Engineer: The site on this anti-sigma factor antagonist from Thermomonosporaceae is mostly helical, and it mixes small polar residues and charges with hydrophobic side chains. A binder has to cover the greasy parts while replacing the hydrogen bonds that the polar parts would otherwise make with water. Ours is a nanobody, and numbering is sequential along each chain.

Target sequence: MTQMAASLEEAPQGRLRIHTEYAASCAVLHVHGEIDVLTADVLRERAASAAAPLARPRLVLDLDGVSFCDSSGLNALITVWKAARSRRGDMVVARPPEVCRRILARTGLDQHIGVSPTVAHALRRIASR

Starting nanobody: EVQLLESGGGEVQPGGSLRLSCAASGFTFSSYNMSWYRQAPGKQREWVSVIFIVDFAFYAESVKGRFTISRDNAKNTLYLQMSSLRAEDTAVYYCAKMRPGATDFGPGSVDYWGQGTLVTVKP

Co-folded model of the target and the binder:
Amino acid sequence: MTQMAASLEEAPQGRLRIHTEYAASCAVLHVHGEIDVLTADVLRERAASAAAPLARPRLVLDLDGVSFCDSSGLNALITVWKAARSRRGDMVVARPPEVCRRILARTGLDQHIGVSPTVAHALRRIASR
Amino acid sequence: EVQLLESGGGEVQPGGSLRLSCAASGFTFSSYNMSWYRQAPGKQREWVSVIFIVDFAFYAESVKGRFTISRDNAKNTLYLQMSSLRAEDTAVYYCAKMRPGATDFGPGSVDYWGQGTLVTVKP
């Protein structure tokens, strides 16, 4: 029963929506909503799906539409990042709102994962590495 | 039912090392972020380090480069390797099971506390 979250997509609370596009051989995931214990699996699944066709998965996670992120959200981000790195790819976070920036800074994760102020900057950054 | 039992505290000279252990039971250990906190006499309990479910660790600035947190999910045990110890590291050290929805490392983000183990660094 892996898609109870999918059957709950019409529920307003905890909902996460992701639009994926490809640019310059990178996958760009535009994330909207809340990244928490109820939605973290959706983020992991969608990132894995976006990465699957790429030989070296280069992922840009655009967090501009994220309204909430907690420690479960950080676990998901780290998981996606480590998975991309294990296939000689990478992950860069673009446009994190204050709610995400705060927890990234408090943990120091922003010193390990690339953070960019725009999607365009993130694409240039991830292409050079 | 949740139990967190710390051990490994004791007296040490400045510059010395200690390894703390925390035996966990009563919950699925591998499913939670785990932390160490400490409380010096007369001070508030403060966060020292966290290790996330994904085996990734973060540290308070005061202990970076000197302390290493780790976990062994097969043994349900959390560790803190402390080196280059200083007098200001003297405190009771607590193992903590973190709440899944934590947004900071304040004590309110802790689900369950251990009993604590005393570390004394002689002046």

Analyst: All the structures and binding outcomes here are computed, and none is measured. Each mutant is compared with the parent, meaning the best design up to that point.

Engineer: What does F105W do in the nanobody's CDR3?

Analyst: It is predicted to strengthen binding, and the mutant becomes the parent. Phenylalanine rests against target T107, while tryptophan reaches target S71 as well, probably because its ring system is broader. Binder P100 also gains a hydrogen bond between its backbone and that of target S72.

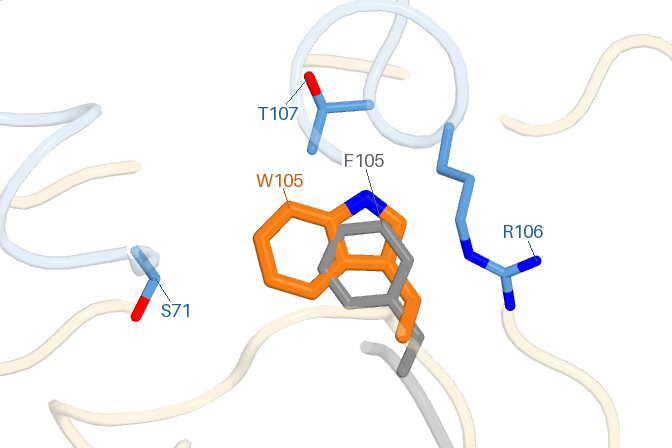
F105W beside target S71, R106 and T107, with the old side chain gray, the new one orange and target residues blue. In every panel, a dashed line is a polar contact in that particular model; only those that persist from model to model count as bonds in the text.

Engineer: How about N33S in CDR1 with T103E in CDR3?

Analyst: That mutant underperforms badly in silico, so the parent stays. Binder N33 hydrogen-bonds to target N75, and binder T103 lies against target F68 and D70. The mutant has no reliable placement to compare with this. Serine may be too short, and glutamate may repel D70, but neither effect is isolated.

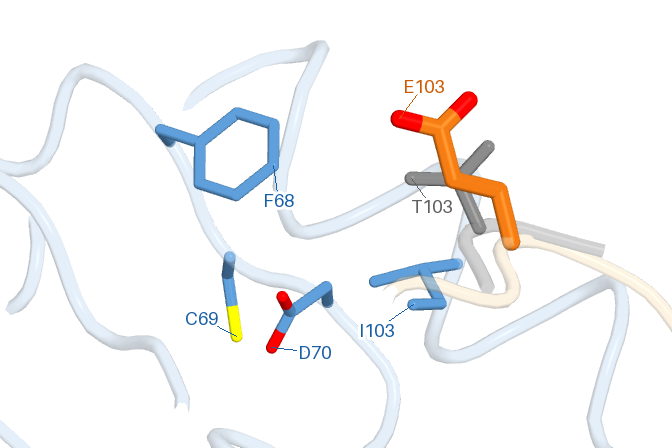
T103E with target F68, C69, D70 and I103.

Engineer: And N33S paired with V54I in CDR2?

Analyst: The pair is expected to reduce affinity sharply and is dropped. In the parent, V54 touches target I78 and makes a backbone hydrogen bond to target K82. The mutant's contacts are too uncertain to describe. Two poor mutants now share N33S, which suggests that the bond to target N75 matters, although each has a second change.

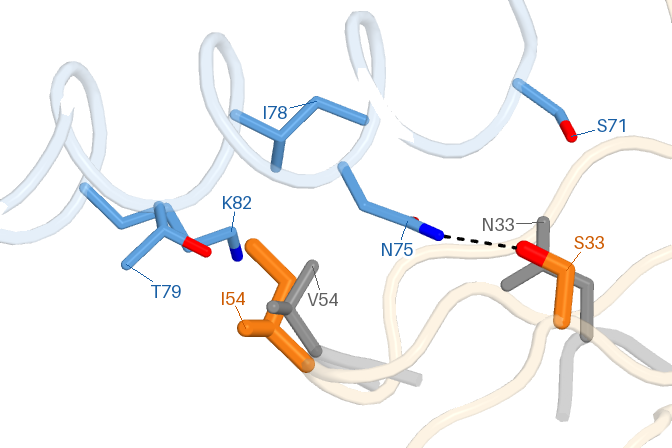
V54I and N33S with target S71, N75, I78, T79 and K82.

Engineer: What happens with F56Y in CDR2 and W105M?

Analyst: Together they are predicted to weaken binding greatly, and neither is kept. Binder F56 sits against target I78, W81 and H112, where an added hydroxyl might be costly to bury. Methionine gives up the flat ring that meets target S71 and T107. With no dependable model of this complex, both reasons are conjecture.

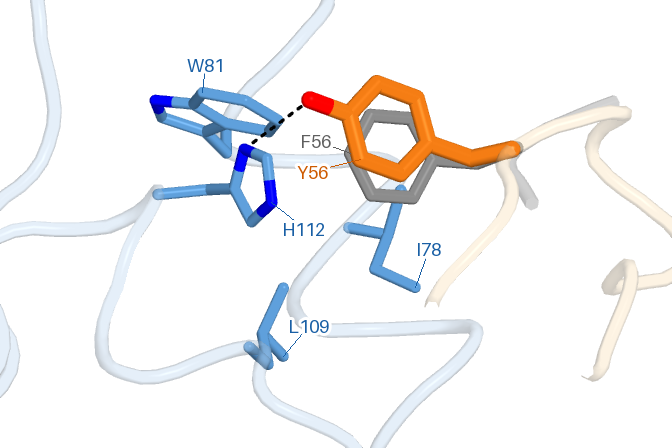
F56Y among target I78, W81, L109 and H112.

Engineer: Take I53S in CDR2 with G101Y in CDR3.

Analyst: This mutant underperforms in silico and is set aside. Binder I53 touches target N75 and makes a backbone hydrogen bond to it; serine still offers a hydrogen bond but loses the packing. Tyrosine at 101 only grazes target D70 and S71, as glycine does, and binder T103 loses contact with target F68. The added bulk may disturb the loop.

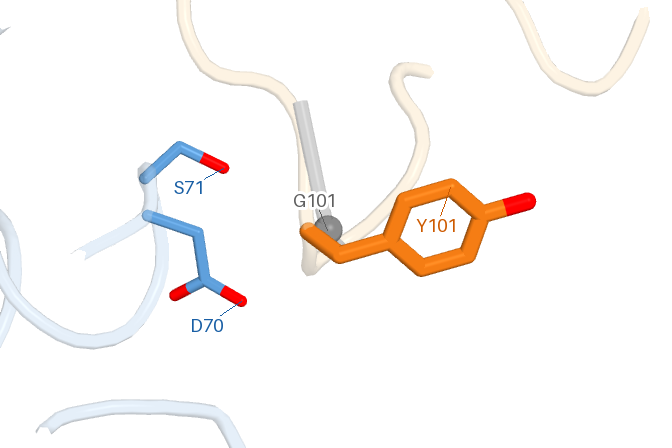
G101Y near target D70 and S71.

Engineer: What about the neighbouring CDR3 changes R99N and P100R?

Analyst: They are expected to enhance affinity, and both carry forward. Before and after, binder position 99 makes a backbone hydrogen bond to target S71, and position 100 does so to target S71 and S72. These unchanged contacts don't explain the gain, and neither change can take the credit alone.

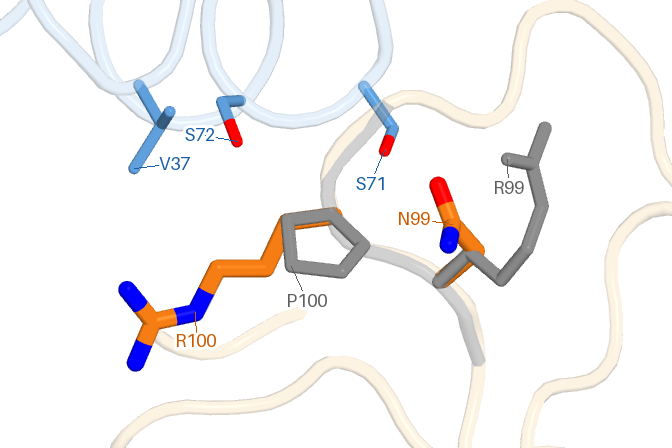
P100R and R99N with target V37, S71 and S72.

Engineer: How does V54Y with T103I fare?

Analyst: It underperforms by a wide margin in silico, leaving the parent in place. Valine fits against target I78 and T79 and has its backbone bond to K82, whereas tyrosine merely brushes target N75, T79 and K82. Binder I53 loses its backbone bond to target N75, and binder F56 loses target H112. Isoleucine at 103 keeps target D70 and adds F68. The losses cluster in CDR2, suggesting that tyrosine fits poorly there.

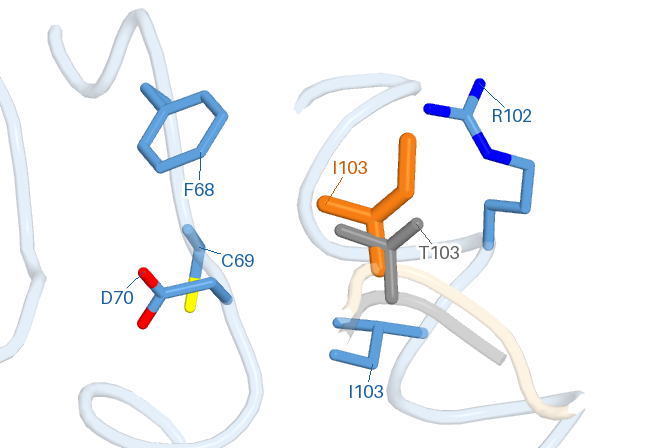
Binder T103I with target F68, C69, D70, R102 and I103.

Engineer: And V54L with F58V, both in CDR2?

Analyst: Predicted binding is about the same, so the parent stays. Leucine keeps the backbone bond to target K82 and leans on target T79 and K82 instead of I78 and T79. Binder F58 spans target T107, G108, L109 and H112, while valine reaches only T107. Either the ring is dispensable or the two changes offset each other.

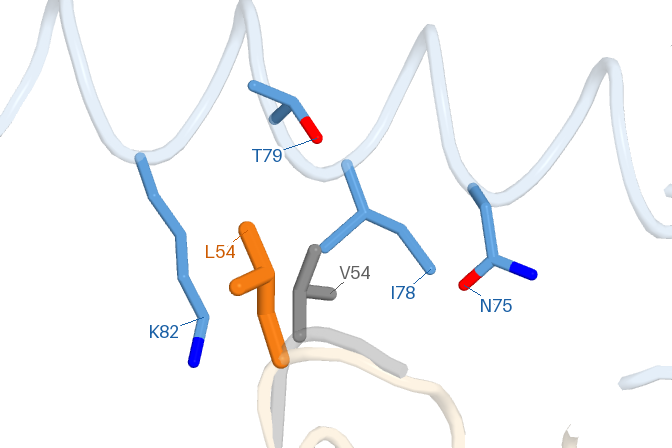
V54L beside target N75, I78, T79 and K82.

Engineer: Suppose I53S is combined with F58L.

Analyst: That mutant outperforms the parent in silico and replaces it. Serine keeps the backbone bond to target N75 and trades isoleucine's packing for another hydrogen bond, which plausibly suits that polar amide. Leucine retains target T107 and G108 but gives up L109 and H112. Binder D55 also gains a backbone hydrogen bond to target K82. Which change supplies the benefit is unresolved.

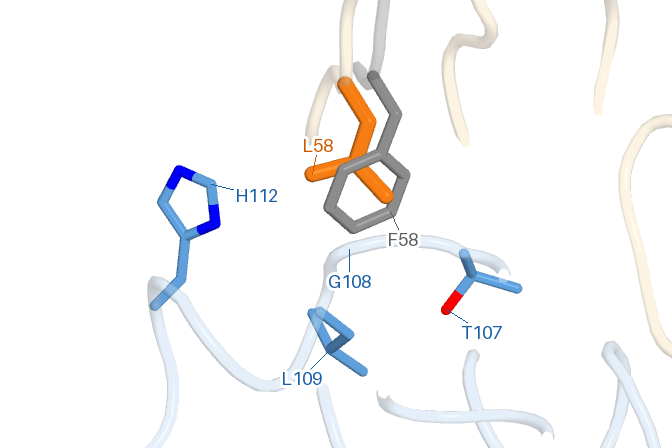
F58L with target T107, G108, L109 and H112.

Engineer: What does R100L do alone?

Analyst: Affinity is expected to stay roughly level, and arginine is retained. Leucine loses a contact with target V37 but preserves the backbone bonds to target S71 and S72. This position seems to work mainly through its backbone.

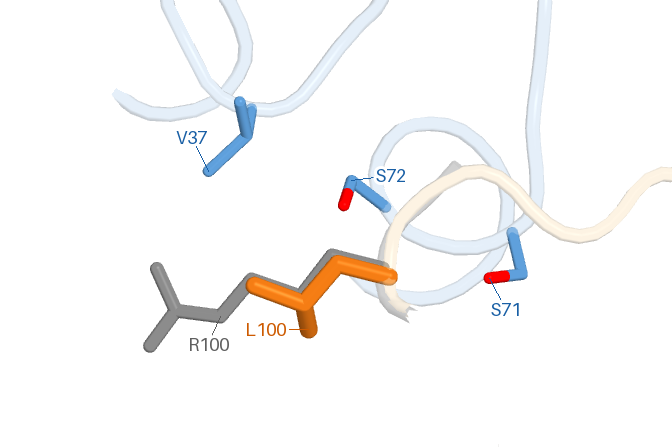
R100L near target V37, S71 and S72.

Engineer: How about V54L with W105Y?

Analyst: This pair is predicted to weaken binding severely and is discarded. In the parent, V54 meets target I78 and K82, while W105 lies on target T107 and hydrogen-bonds to its backbone. No trustworthy arrangement emerges for the mutant. Since V54L is tolerated alongside F58V, suspicion falls on tyrosine, which may not reproduce the indole's bonding geometry.

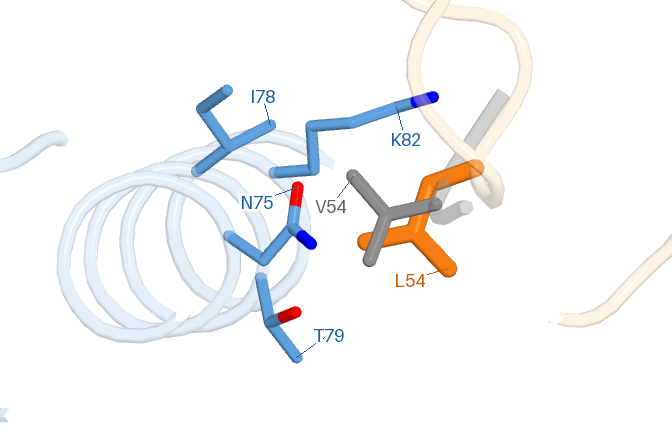
V54L with target N75, I78, T79 and K82.

Engineer: And N99D with W105T?

Analyst: Those changes are expected to reduce affinity, so neither carries forward. Aspartate preserves the backbone bond to target S71. Threonine touches target R106 but loses tryptophan's packing and hydrogen bond at target T107. Binder W47 picks up contact with T107, and binder D55 loses its bond to target K82. The missing indole is a plausible cause, though the new negative charge could contribute.

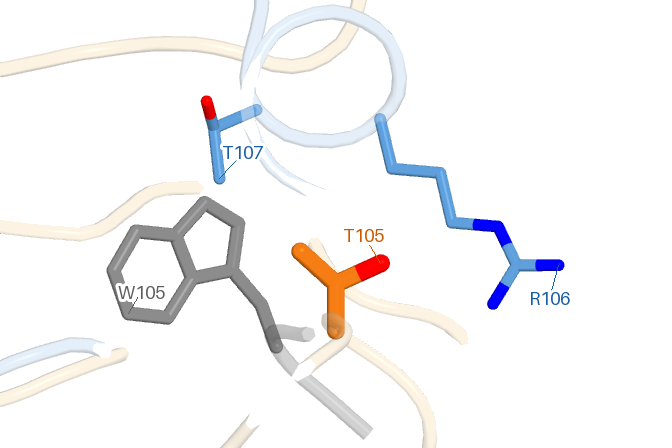
W105T beside target R106 and T107.

Engineer: What if W105T comes with R100E?

Analyst: In silico it underperforms heavily, and the parent stands. The parent's R100 contacts target V37, S71 and S72, and its W105 holds target T107, but the mutant cannot be placed with confidence. On top of losing the indole, it may bring a negative charge too near target D70.

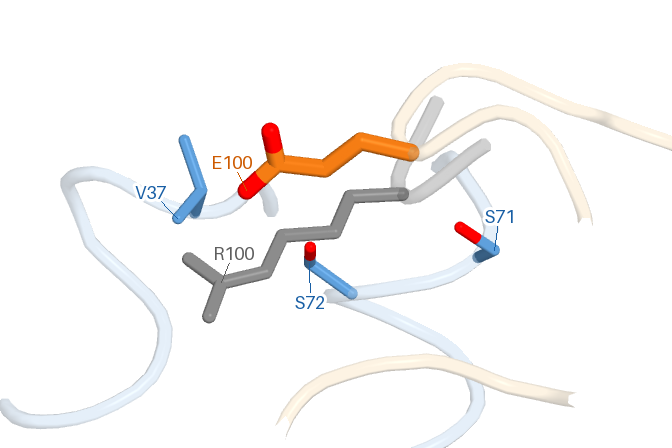
R100E with target V37, S71 and S72.

Engineer: What about T103I by itself?

Analyst: It is predicted to strengthen binding and joins the parent. Threonine touches target D70; isoleucine keeps that contact and reaches the target's own I103, a likely hydrophobic match. Binder V54 gains contact with target T79, and binder A102 adds a backbone hydrogen bond to target S71. This points to V54Y as the likelier liability in the earlier pairing, although the parent differs.

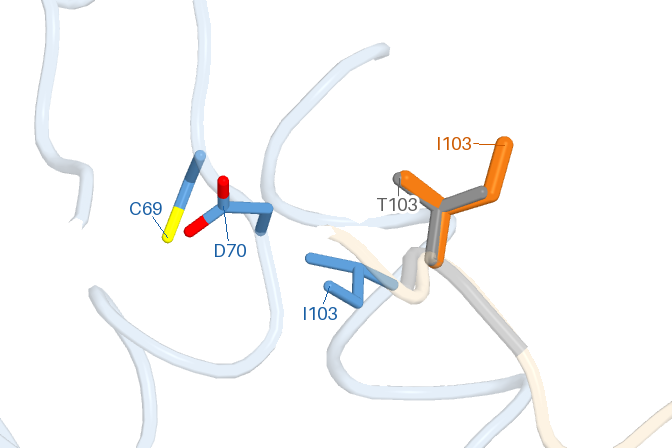
Binder T103I beside target C69, D70 and I103.

Engineer: How does R100L behave on this parent?

Analyst: It performs about equally in silico, so arginine stays. The backbone bonds to target S71 and S72 persist. Binder V54 loses target T79, and binder D104 loses a salt bridge to target R106, which suggests that neither contact is decisive.

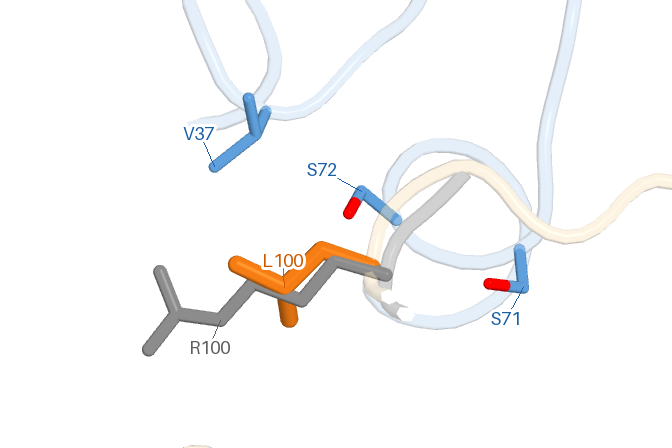
R100L with target V37, S71 and S72.

Engineer: And G101Y on its own?

Analyst: The change is expected to reduce affinity and is not kept. Like glycine, tyrosine hardly engages target D70 and S71. Meanwhile binder F52 loses its packing against target L74 and N75, and binder V54 loses a backbone bond to N75. Both mutants containing G101Y underperform, so glycine may permit a loop shape that lets the rest of the interface settle.

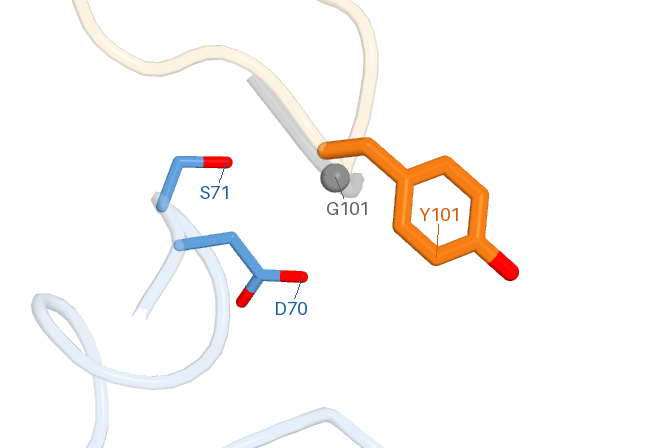
G101Y beside target D70 and S71.

Engineer: Which design ranks highest overall?

Analyst: The one carrying I53S, F58L, R99N, P100R, T103I and F105W. It far outperforms the starting nanobody in silico, and its interface is predicted with confidence.

Final sequence: EVQLLESGGGEVQPGGSLRLSCAASGFTFSSYNMSWYRQAPGKQREWVSVIFSVDFALYAESVKGRFTISRDNAKNTLYLQMSSLRAEDTAVYYCAKMNRGAIDWGPGSVDYWGQGTLVTVKP

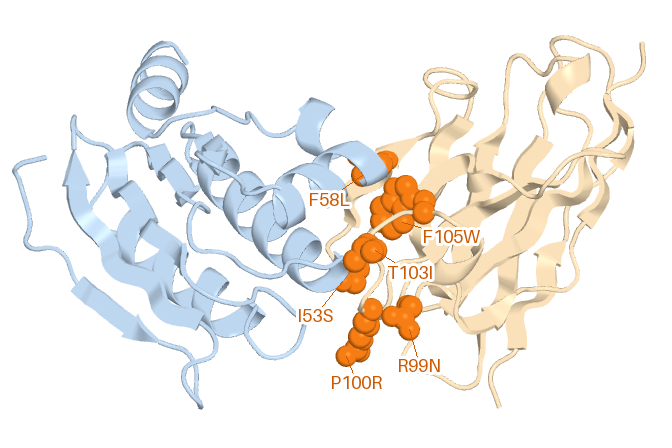
The whole final complex, with the target pale blue, the binder pale orange and side chains that differ from the start as orange spheres.

Engineer: So what does this target want from a binder?

Analyst: The predictions favor polar partners for target N75, here binder N33 and S53, with hydrophobic packing alongside. Binder F52, V54 and F56 gather around target I78, with F56 extending to target W81, L109 and H112. Leucine is enough at binder 58, where in the final model it covers target T107, G108, L109 and H112.

In CDR3, they favor backbone hydrogen bonds from binder 99, 100 and 102 to the target's S71 and S72 patch, with arginine or leucine serving about equally at 100. The two gains isolated by single changes are isoleucine at binder 103, against target I103, and tryptophan at binder 105, which both covers target T107 and bonds to its backbone.

They disfavor tyrosine in place of binder G101. On the less certain evidence of paired changes, they also argue against shortening binder N33, putting tyrosine at 54 or 56, replacing W105, or placing acidic side chains at 99, 100 or 103, in the loop that faces target D70.